Q: A phenylalanine on a helix marks this site on the target, the bacterial pyrroloquinoline quinone biosynthesis peptide chaperone PqqD.

The target sequence is: MEISPVPNDGAAADPAATPRPTPPAVPPSGHPALSRHVRMRFDRTRERYVLLGPESVIVLNPTGADILGLCDGQRTVSDVAAELQGRYDRVVDDEVATFLARLVANRCVEIDDGP

The starting 68-residue minibinder is: GPPFFREAFVVGRTRALLSDDEFDYYDKRMWRALEEIVNQDISEEEMAAEYAAAMRRIISIILRRRSQ

Predicted complex (target, then binder):
């Protein structure tokens, strides 16, 4: 098996994966959910939320974990953003969309149009 | 705003190299290994090494099955 290493070894200040500033947008009407291959866990040893995947681990801050906790496949991206506005007293719609787009690119989130 | 996530590590991109059935096997076995690894009191570097070792063991099993 020949697998090219992905230059995402993460400790540096520079983003390693892409030099492009903007990932593809996610549609506001899409229904985000965690991939069935990824689980969100609170890591008690290191006191942080993580996404555990079969190929990678992603560390989340508390706001990232809150966003993903709302991603149940039934809420739209707009619904998720609206609920966060109620919690954080500020509009963060573009940040939510950008965050989810990055996780789609990392194969951690899927966007479903749903039935 | 603040960054919401960072990648701690990536041990490989194996999905494209496996059939759907092989990846389902890999995913289930890997998930069990990950549950044990995440509960250990070890550094991120050590955790990455344990992930890679688990991946290699499971991929080795899959490859041996192909050659039967």
């Amino acid at each position: 098996m020949e697998i090219s290493p992905v230059p995402n070894d993460g400790a540096a200040a520079d983003p390693a994966a892409t030099p492009r500033p903007t990932p593809p947008a996610v549609p506001p009407s899409g229904h985000p959910a965690l991939s069935r291959h990824v689980r969100m866990r609170f890591d008690r040893t290191r006191e942080r939320y993580v996404l555990l995947g079969p190929e990678s681990v992603i560390v989340l801050n508390p706001t990232g974990a809150d966003i993903l906790g709302l991603c149940d496949g039934q809420r739209t991206v707009s619904d998720v953003a609206a609920e966060l506005q109620g919690r954080y007293d500020r509009v963060v719609d573009d940040e939510v969309a950008t965050f989810l787009a990055r996780l789609v690119a990392n194969r951690c989130v899927e966007i479903d149009d749903g039935p | 705003g603040p960054p919401f996530f960072r990648e701690a590590f990536v041990v490989g991109r194996t999905r494209a190299l496996l059939s759907d059935d092989e990846f389902d096997y890999y995913d289930k076995r890997m998930w069990r290994a990950l549950e044990e690894i995440v509960n250990q009191d070890i550094s991120e570097e050590e955790m990455a090494a344990e992930y890679a070792a688990a991946m290699r063991r499971i991929i080795s099993i899959i490859l041996r099955r192909r050659s039967q």

How do they meet?

A: That residue, target Phe99, touches binder Phe4 and Phe5. The binder's strand pairs with the target strand around Val57 and Val59, and its first helix covers target His37, Leu52 and Pro54. All structures and outcomes here are computed, with no experiments behind them.

Q: What happens with binder Pro3 to Ser, Phe5 to Gly and Tyr51 to Phe?

A: The predicted effect is strongly negative, and no reliable pose emerges. Glycine removes the ring lying against target Ile58, Leu60, Phe99, Arg102 and Leu103, a plausible cause, though it is not isolated.

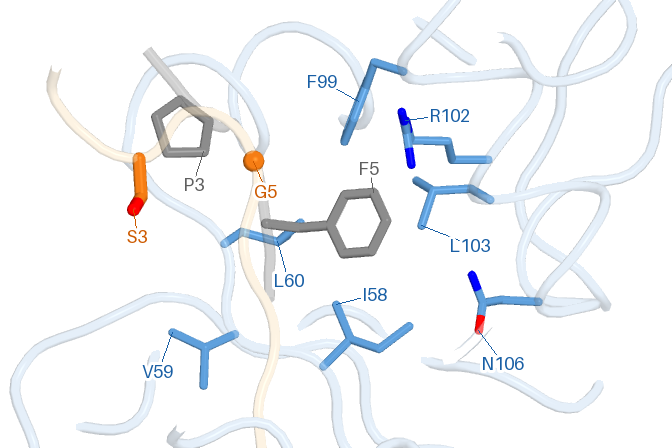
Phe5 to Gly and Pro3 to Ser, overlaid on the parent pose near target Ile58 and Phe99, with old side chains gray, new ones orange and target residues blue. In every panel, a dashed line is a polar contact in that particular model; only those that persist from model to model count as bonds in the text.

Q: And Phe4 to Pro with Arg13 to His?

A: This mutant is predicted to be highly deleterious and cannot be placed confidently. Binder Phe4 ordinarily nestles among target Thr63, Gly64, Ile67, Glu95 and Phe99, a space proline probably cannot fill.

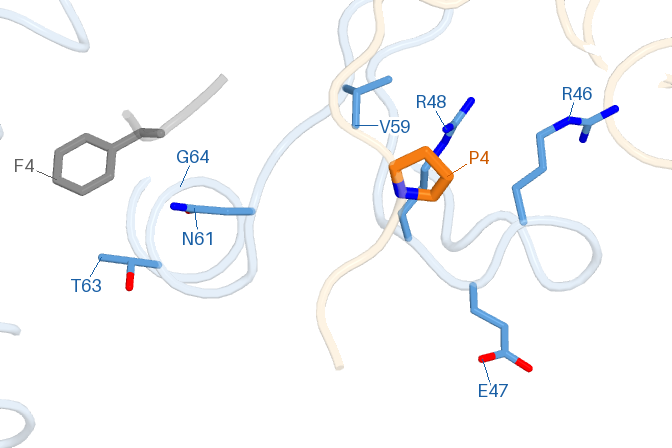
Phe4 to Pro, overlaid on the parent pose near target Asn61, Thr63 and Gly64.

Q: What about Pro3 to Ser, Glu7 to Lys and Met55 to Gln?

A: The modelled interface improves, making this the parent sequence. Binder Lys7 hydrogen-bonds to target Asn106, which glutamate only grazes. Ser3 keeps the backbone bond to target Asn61 and Gln55 makes no lasting contact, so lysine is a likely but unproven contributor.

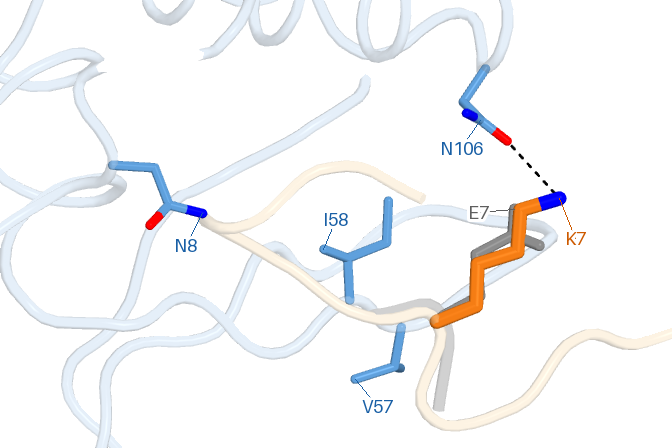
Glu7 to Lys beside target Val57, Ile58 and Asn106.

Q: How do Arg6 to Trp and Val10 to Tyr fare?

A: They are computed to be very unfavorable, leaving no dependable pose. The original residues rest on target Val59 and Ser56 respectively, and bulky rings may disturb the strand pairing there.

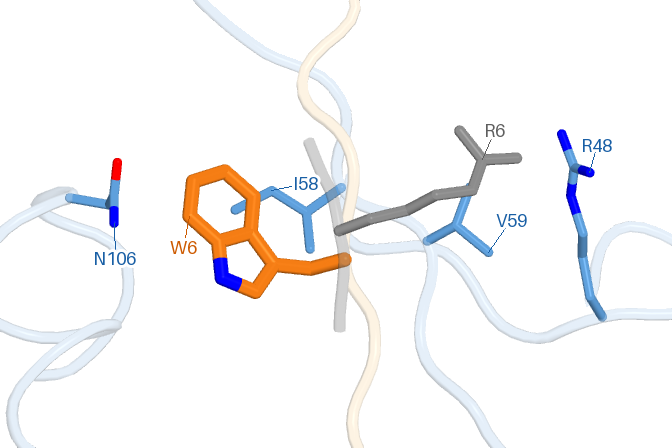
Arg6 to Trp, overlaid on the parent pose near target Arg48 and Val59.

Q: What of Phe4 to Tyr with Arg15 to Thr?

A: The modelled interaction gets weaker. Tyrosine keeps most of the packing and hydrogen-bonds to target Glu95, while threonine still contacts target Glu55. These contacts do not explain the decline.

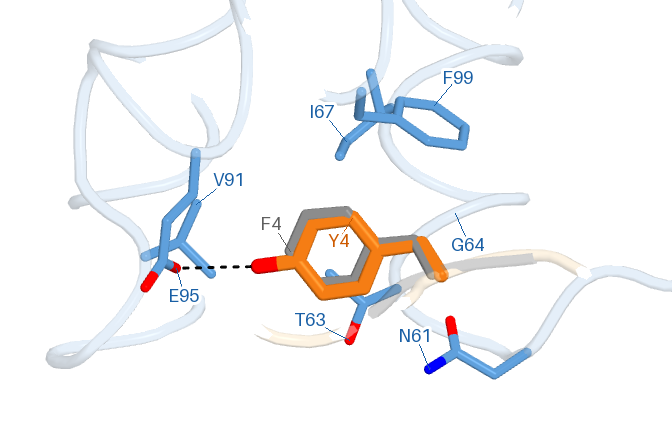
Phe4 to Tyr among target Ile67, Glu95 and Phe99.

Q: And Phe4 to Met, Phe9 to Leu, Tyr26 to Glu and Leu34 to Phe?

A: The modelled interface deteriorates sharply, and the binder shifts. Met4 covers less of the target pocket, Glu26 loses tyrosine's hold on target Pro54, and Leu9 and Phe34 only brush the surface. The blame cannot be divided.

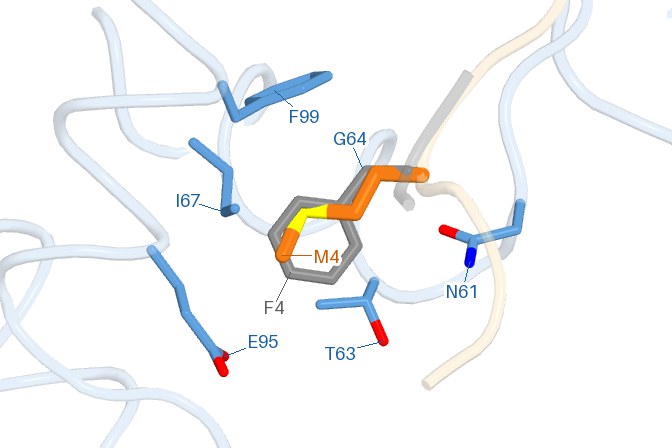
Phe4 to Met among target Thr63, Ile67 and Phe99.

Q: What comes of Pro2 to Glu, Trp31 to Gln and Gln40 to Tyr?

A: A large negative effect is predicted, with an altered pose. Binder Trp31 spreads across target Arg39, Arg41 and Leu52, whereas glutamine makes no stable contact, and Tyr40 loses a backbone bond to target Arg46. Both losses may loosen the helix's grip.

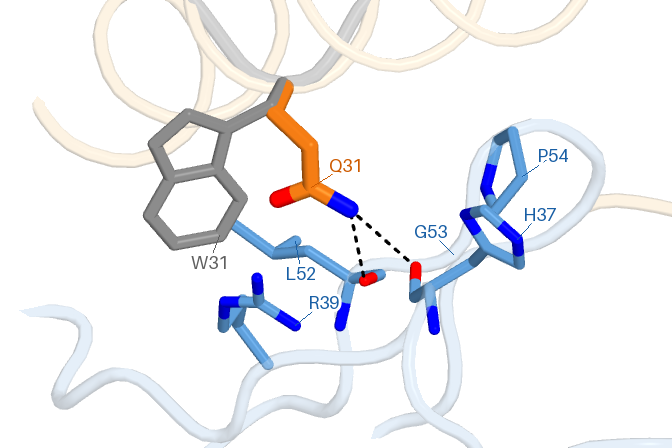
Trp31 to Gln near target Arg39 and Leu52, with the parent overlaid on the new pose.

Q: How about Arg6 to Glu and Phe23 to Thr?

A: The pair is predicted to be strongly deleterious. Binder Arg6 sits near the similarly charged target Arg48, but glutamate pairs with target Arg102 instead. The strand slips, with binder Lys7 taking over the backbone bond to target Val59. Thr23 also loses the packing on target His37 and Pro54.

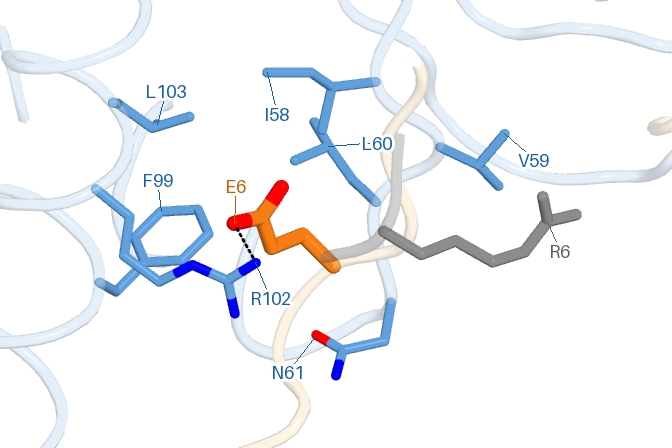
Arg6 to Glu near target Val59, Phe99 and Arg102.

Q: And Asp24 to Pro with Asp27 to Tyr?

A: This is computed to be unfavorable. Tyr27 trades a hydrogen bond with target His37 for contact with target Pro54, where binder Phe23 and Tyr26 lose interactions. Crowding is possible, and proline may also strain the helix.

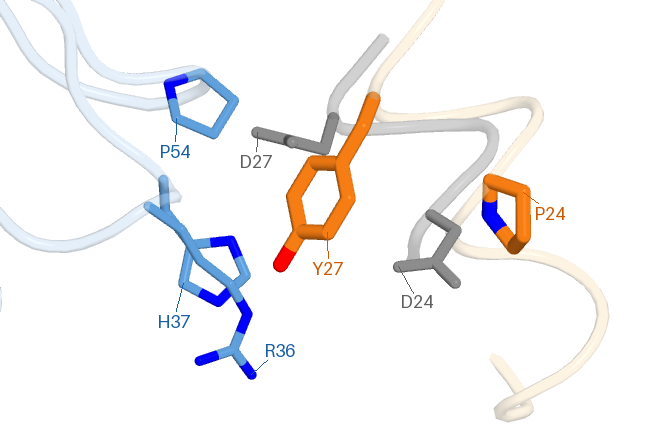
Asp27 to Tyr and Asp24 to Pro beside target Arg36, His37 and Pro54.

Q: What do Phe4 to Pro, Phe5 to Gly and Asp27 to Ser do?

A: The modelled interaction gets weaker. Pro4 still reaches target Asn61 and Phe99, and Ser27 keeps the bond to target His37. Most of the phenylalanines' packing disappears, however, which probably accounts for the cost.

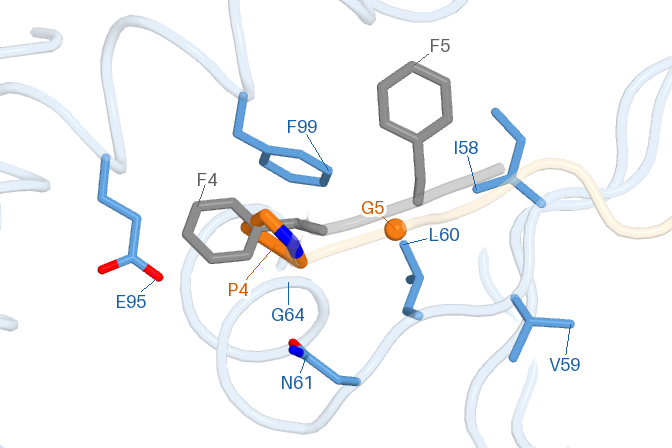
Phe4 to Pro and Phe5 to Gly near target Ile58, Asn61 and Phe99.

Q: What about Phe9 to Leu, Asp27 to Ser and Tyr51 to Val?

A: The predicted effect is heavily negative. Leu9 and Ser27 preserve their positions' contacts, so suspicion falls on Val51. It loses both tyrosine's packing and its hydrogen bonds to the target backbone from Gly53 to Ser56.

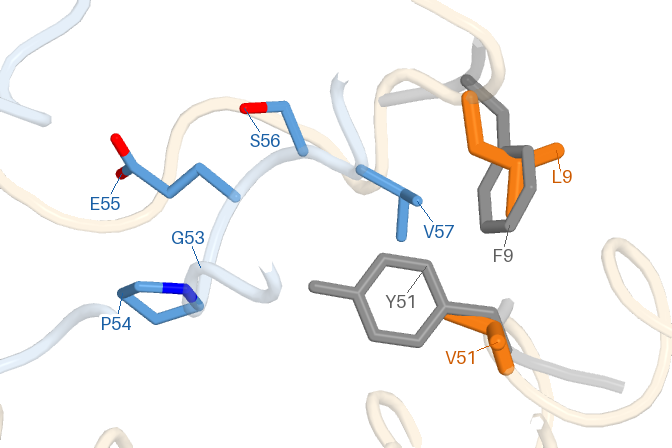
Tyr51 to Val and Phe9 to Leu beside target Gly53 through Val57.

Q: And Ala8 to Met, Phe9 to Leu, Arg13 to His and Asp27 to Ser?

A: Together they are predicted to be beneficial, and all enter the parent sequence. The longer Met8 reaches target Val59 as well as Val57, and His13 hydrogen-bonds to target Glu55, so either may help. Leu9 and Ser27 recur here, which strengthens the case against Val51 in the previous mutant.

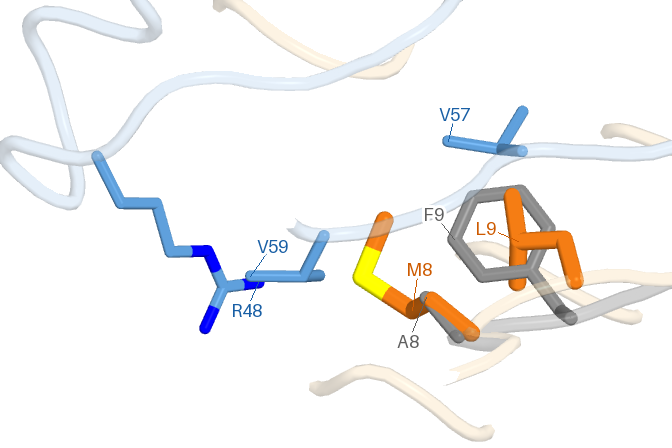
Ala8 to Met and Phe9 to Leu near target Arg48, Val57 and Val59.

Q: How do Phe5 to Met, Arg15 to Trp, Met30 to Asp and Val38 to Ile fare?

A: They are computed to be highly unfavorable, with no trustworthy pose. Possible causes include losing the ring beside target Phe99 and placing a charge where binder Met30 covers the nonpolar target Pro54.

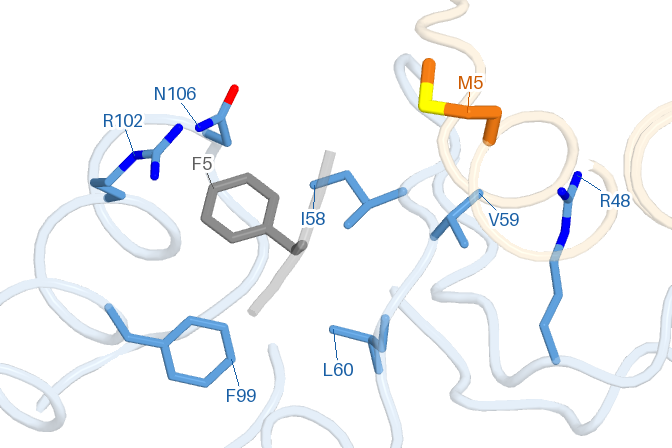
Phe5 to Met, overlaid on the parent pose near target Ile58, Phe99 and Arg102.

Q: What of Val38 to Leu with Asp41 to Gly?

A: The modelled interaction gets stronger, and this becomes the parent sequence. Leu38 keeps the backbone bond to target Arg46 while moving its packing from target Asp43 to Leu52, which binder Trp31 also regains. That hydrophobic match may explain the gain, although Gly41, hardly in contact, could ease the binder's loop.

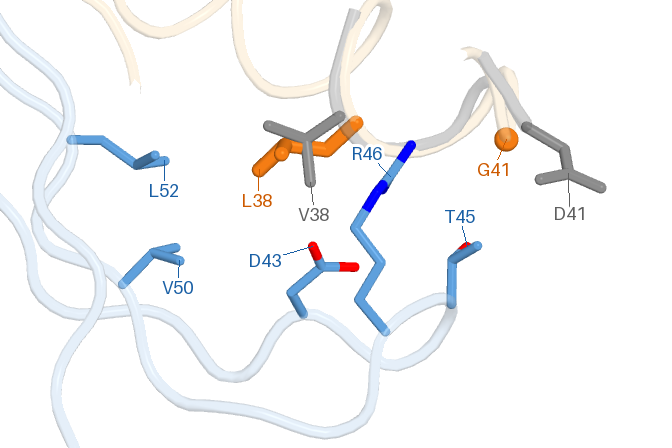
Val38 to Leu and Asp41 to Gly near target Asp43, Arg46 and Leu52.

Q: And His13 to Phe, Phe23 to Leu, Asp24 to Glu and Leu34 to Phe?

A: The modelled interface deteriorates. Phe13 loses the hydrogen bond to target Glu55, Leu23 leaves target Pro54, and Glu24 retains a salt bridge to target Arg36 but drops the bond to target His37. Phe34 keeps leucine's partners, yet may push binder Leu38 off target Leu52.

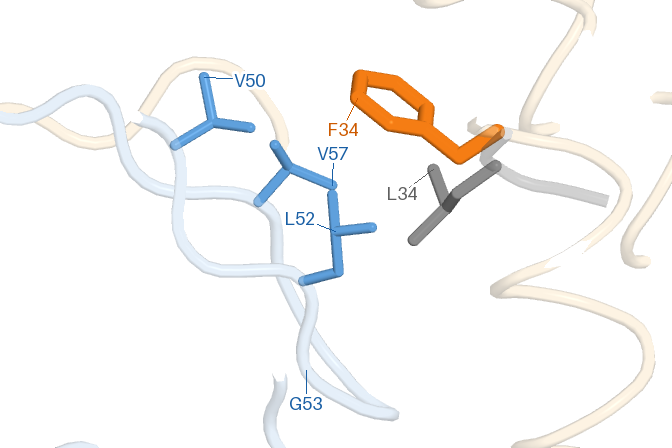
Leu34 to Phe beside target Leu52 and Val57.

Q: What happens with Phe4 to Pro, Phe5 to Gly and Leu34 to Ala?

A: This mutant is predicted to be severely deleterious. The binder moves, Pro4 and Gly5 lose their hold, and Ala34 keeps target Leu52 but not Val57. Trimming both the aromatic pair and the helix probably leaves too little to fix the pose.

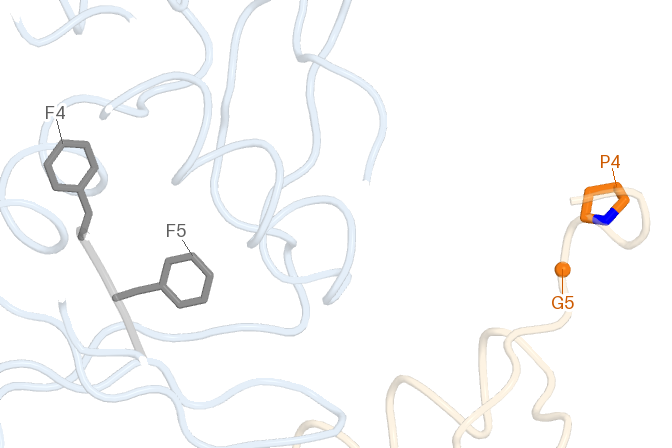
Phe4 to Pro and Phe5 to Gly, with the parent overlaid on the new pose and no target residue near enough to draw.

Q: How about Tyr26 to Phe, Ser27 to Phe and Met47 to Leu?

A: The modelled interaction gets much weaker. Without a hydroxyl, Phe26 loses the bond to the backbone of target Pro54, while Phe27 adds bulk there and Leu47 scarcely reaches target Arg46. Binder His13 and Thr14 lose hydrogen bonds to target Glu55, suggesting a disturbed fit around that turn.

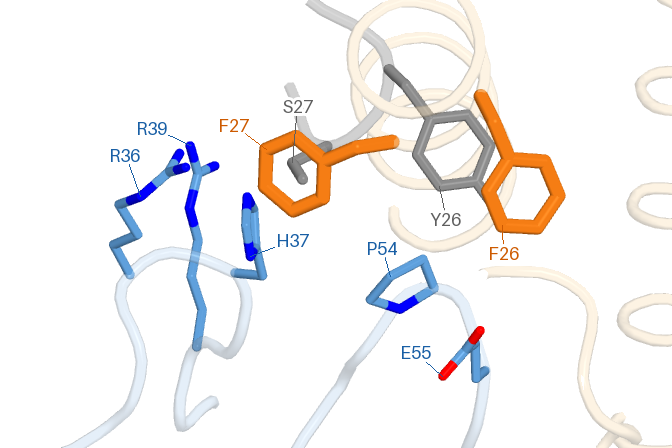
Ser27 to Phe and Tyr26 to Phe near target His37, Pro54 and Glu55.

Q: Which design is best overall?

A: It is the parent sequence carrying Ser3, Lys7, Met8, Leu9, His13, Ser27, Leu38, Gly41 and Gln55. Its interface is confidently predicted and is computed to be far better than the starting one.

Its sequence is: GPSFFRKMLVVGHTRALLSDDEFDYYSKRMWRALEEILNQGISEEEMAAEYAAAQRRIISIILRRRSQ

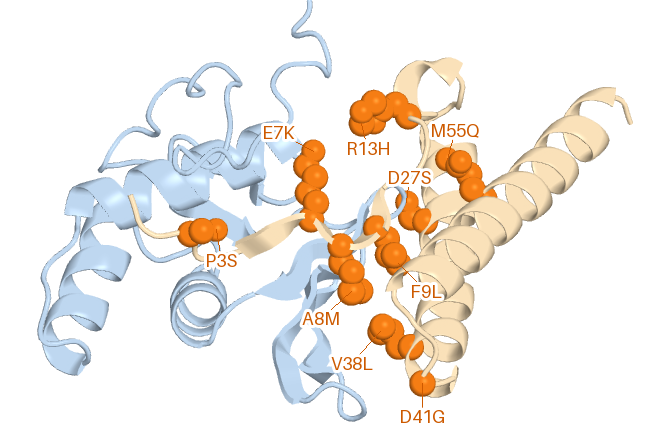
The final complex, with the target pale blue, the binder pale orange and side chains that differ from the start as orange spheres.

Q: What does this target want from a binder?

A: The predictions favor phenylalanines at binder positions 4 and 5 around target Phe99, followed by a strand paired with target Val57 and Val59. On the binder's helices, they favor Phe23, Met30, Trp31, Leu34 and Leu38 over the surface around target His37, Leu52 and Pro54, with Tyr26 and Tyr51 hydrogen-bonding to the target's turn. Binder Lys7, Met8, His13 and a small polar residue at position 27 accompany predicted gains.

They disfavor shrinking the aromatic anchors, adding rings at binder positions 27 or 34, and replacing binder Arg6 with tryptophan or glutamate. Every mutant combines mutations, so each preference at a single position remains an inference.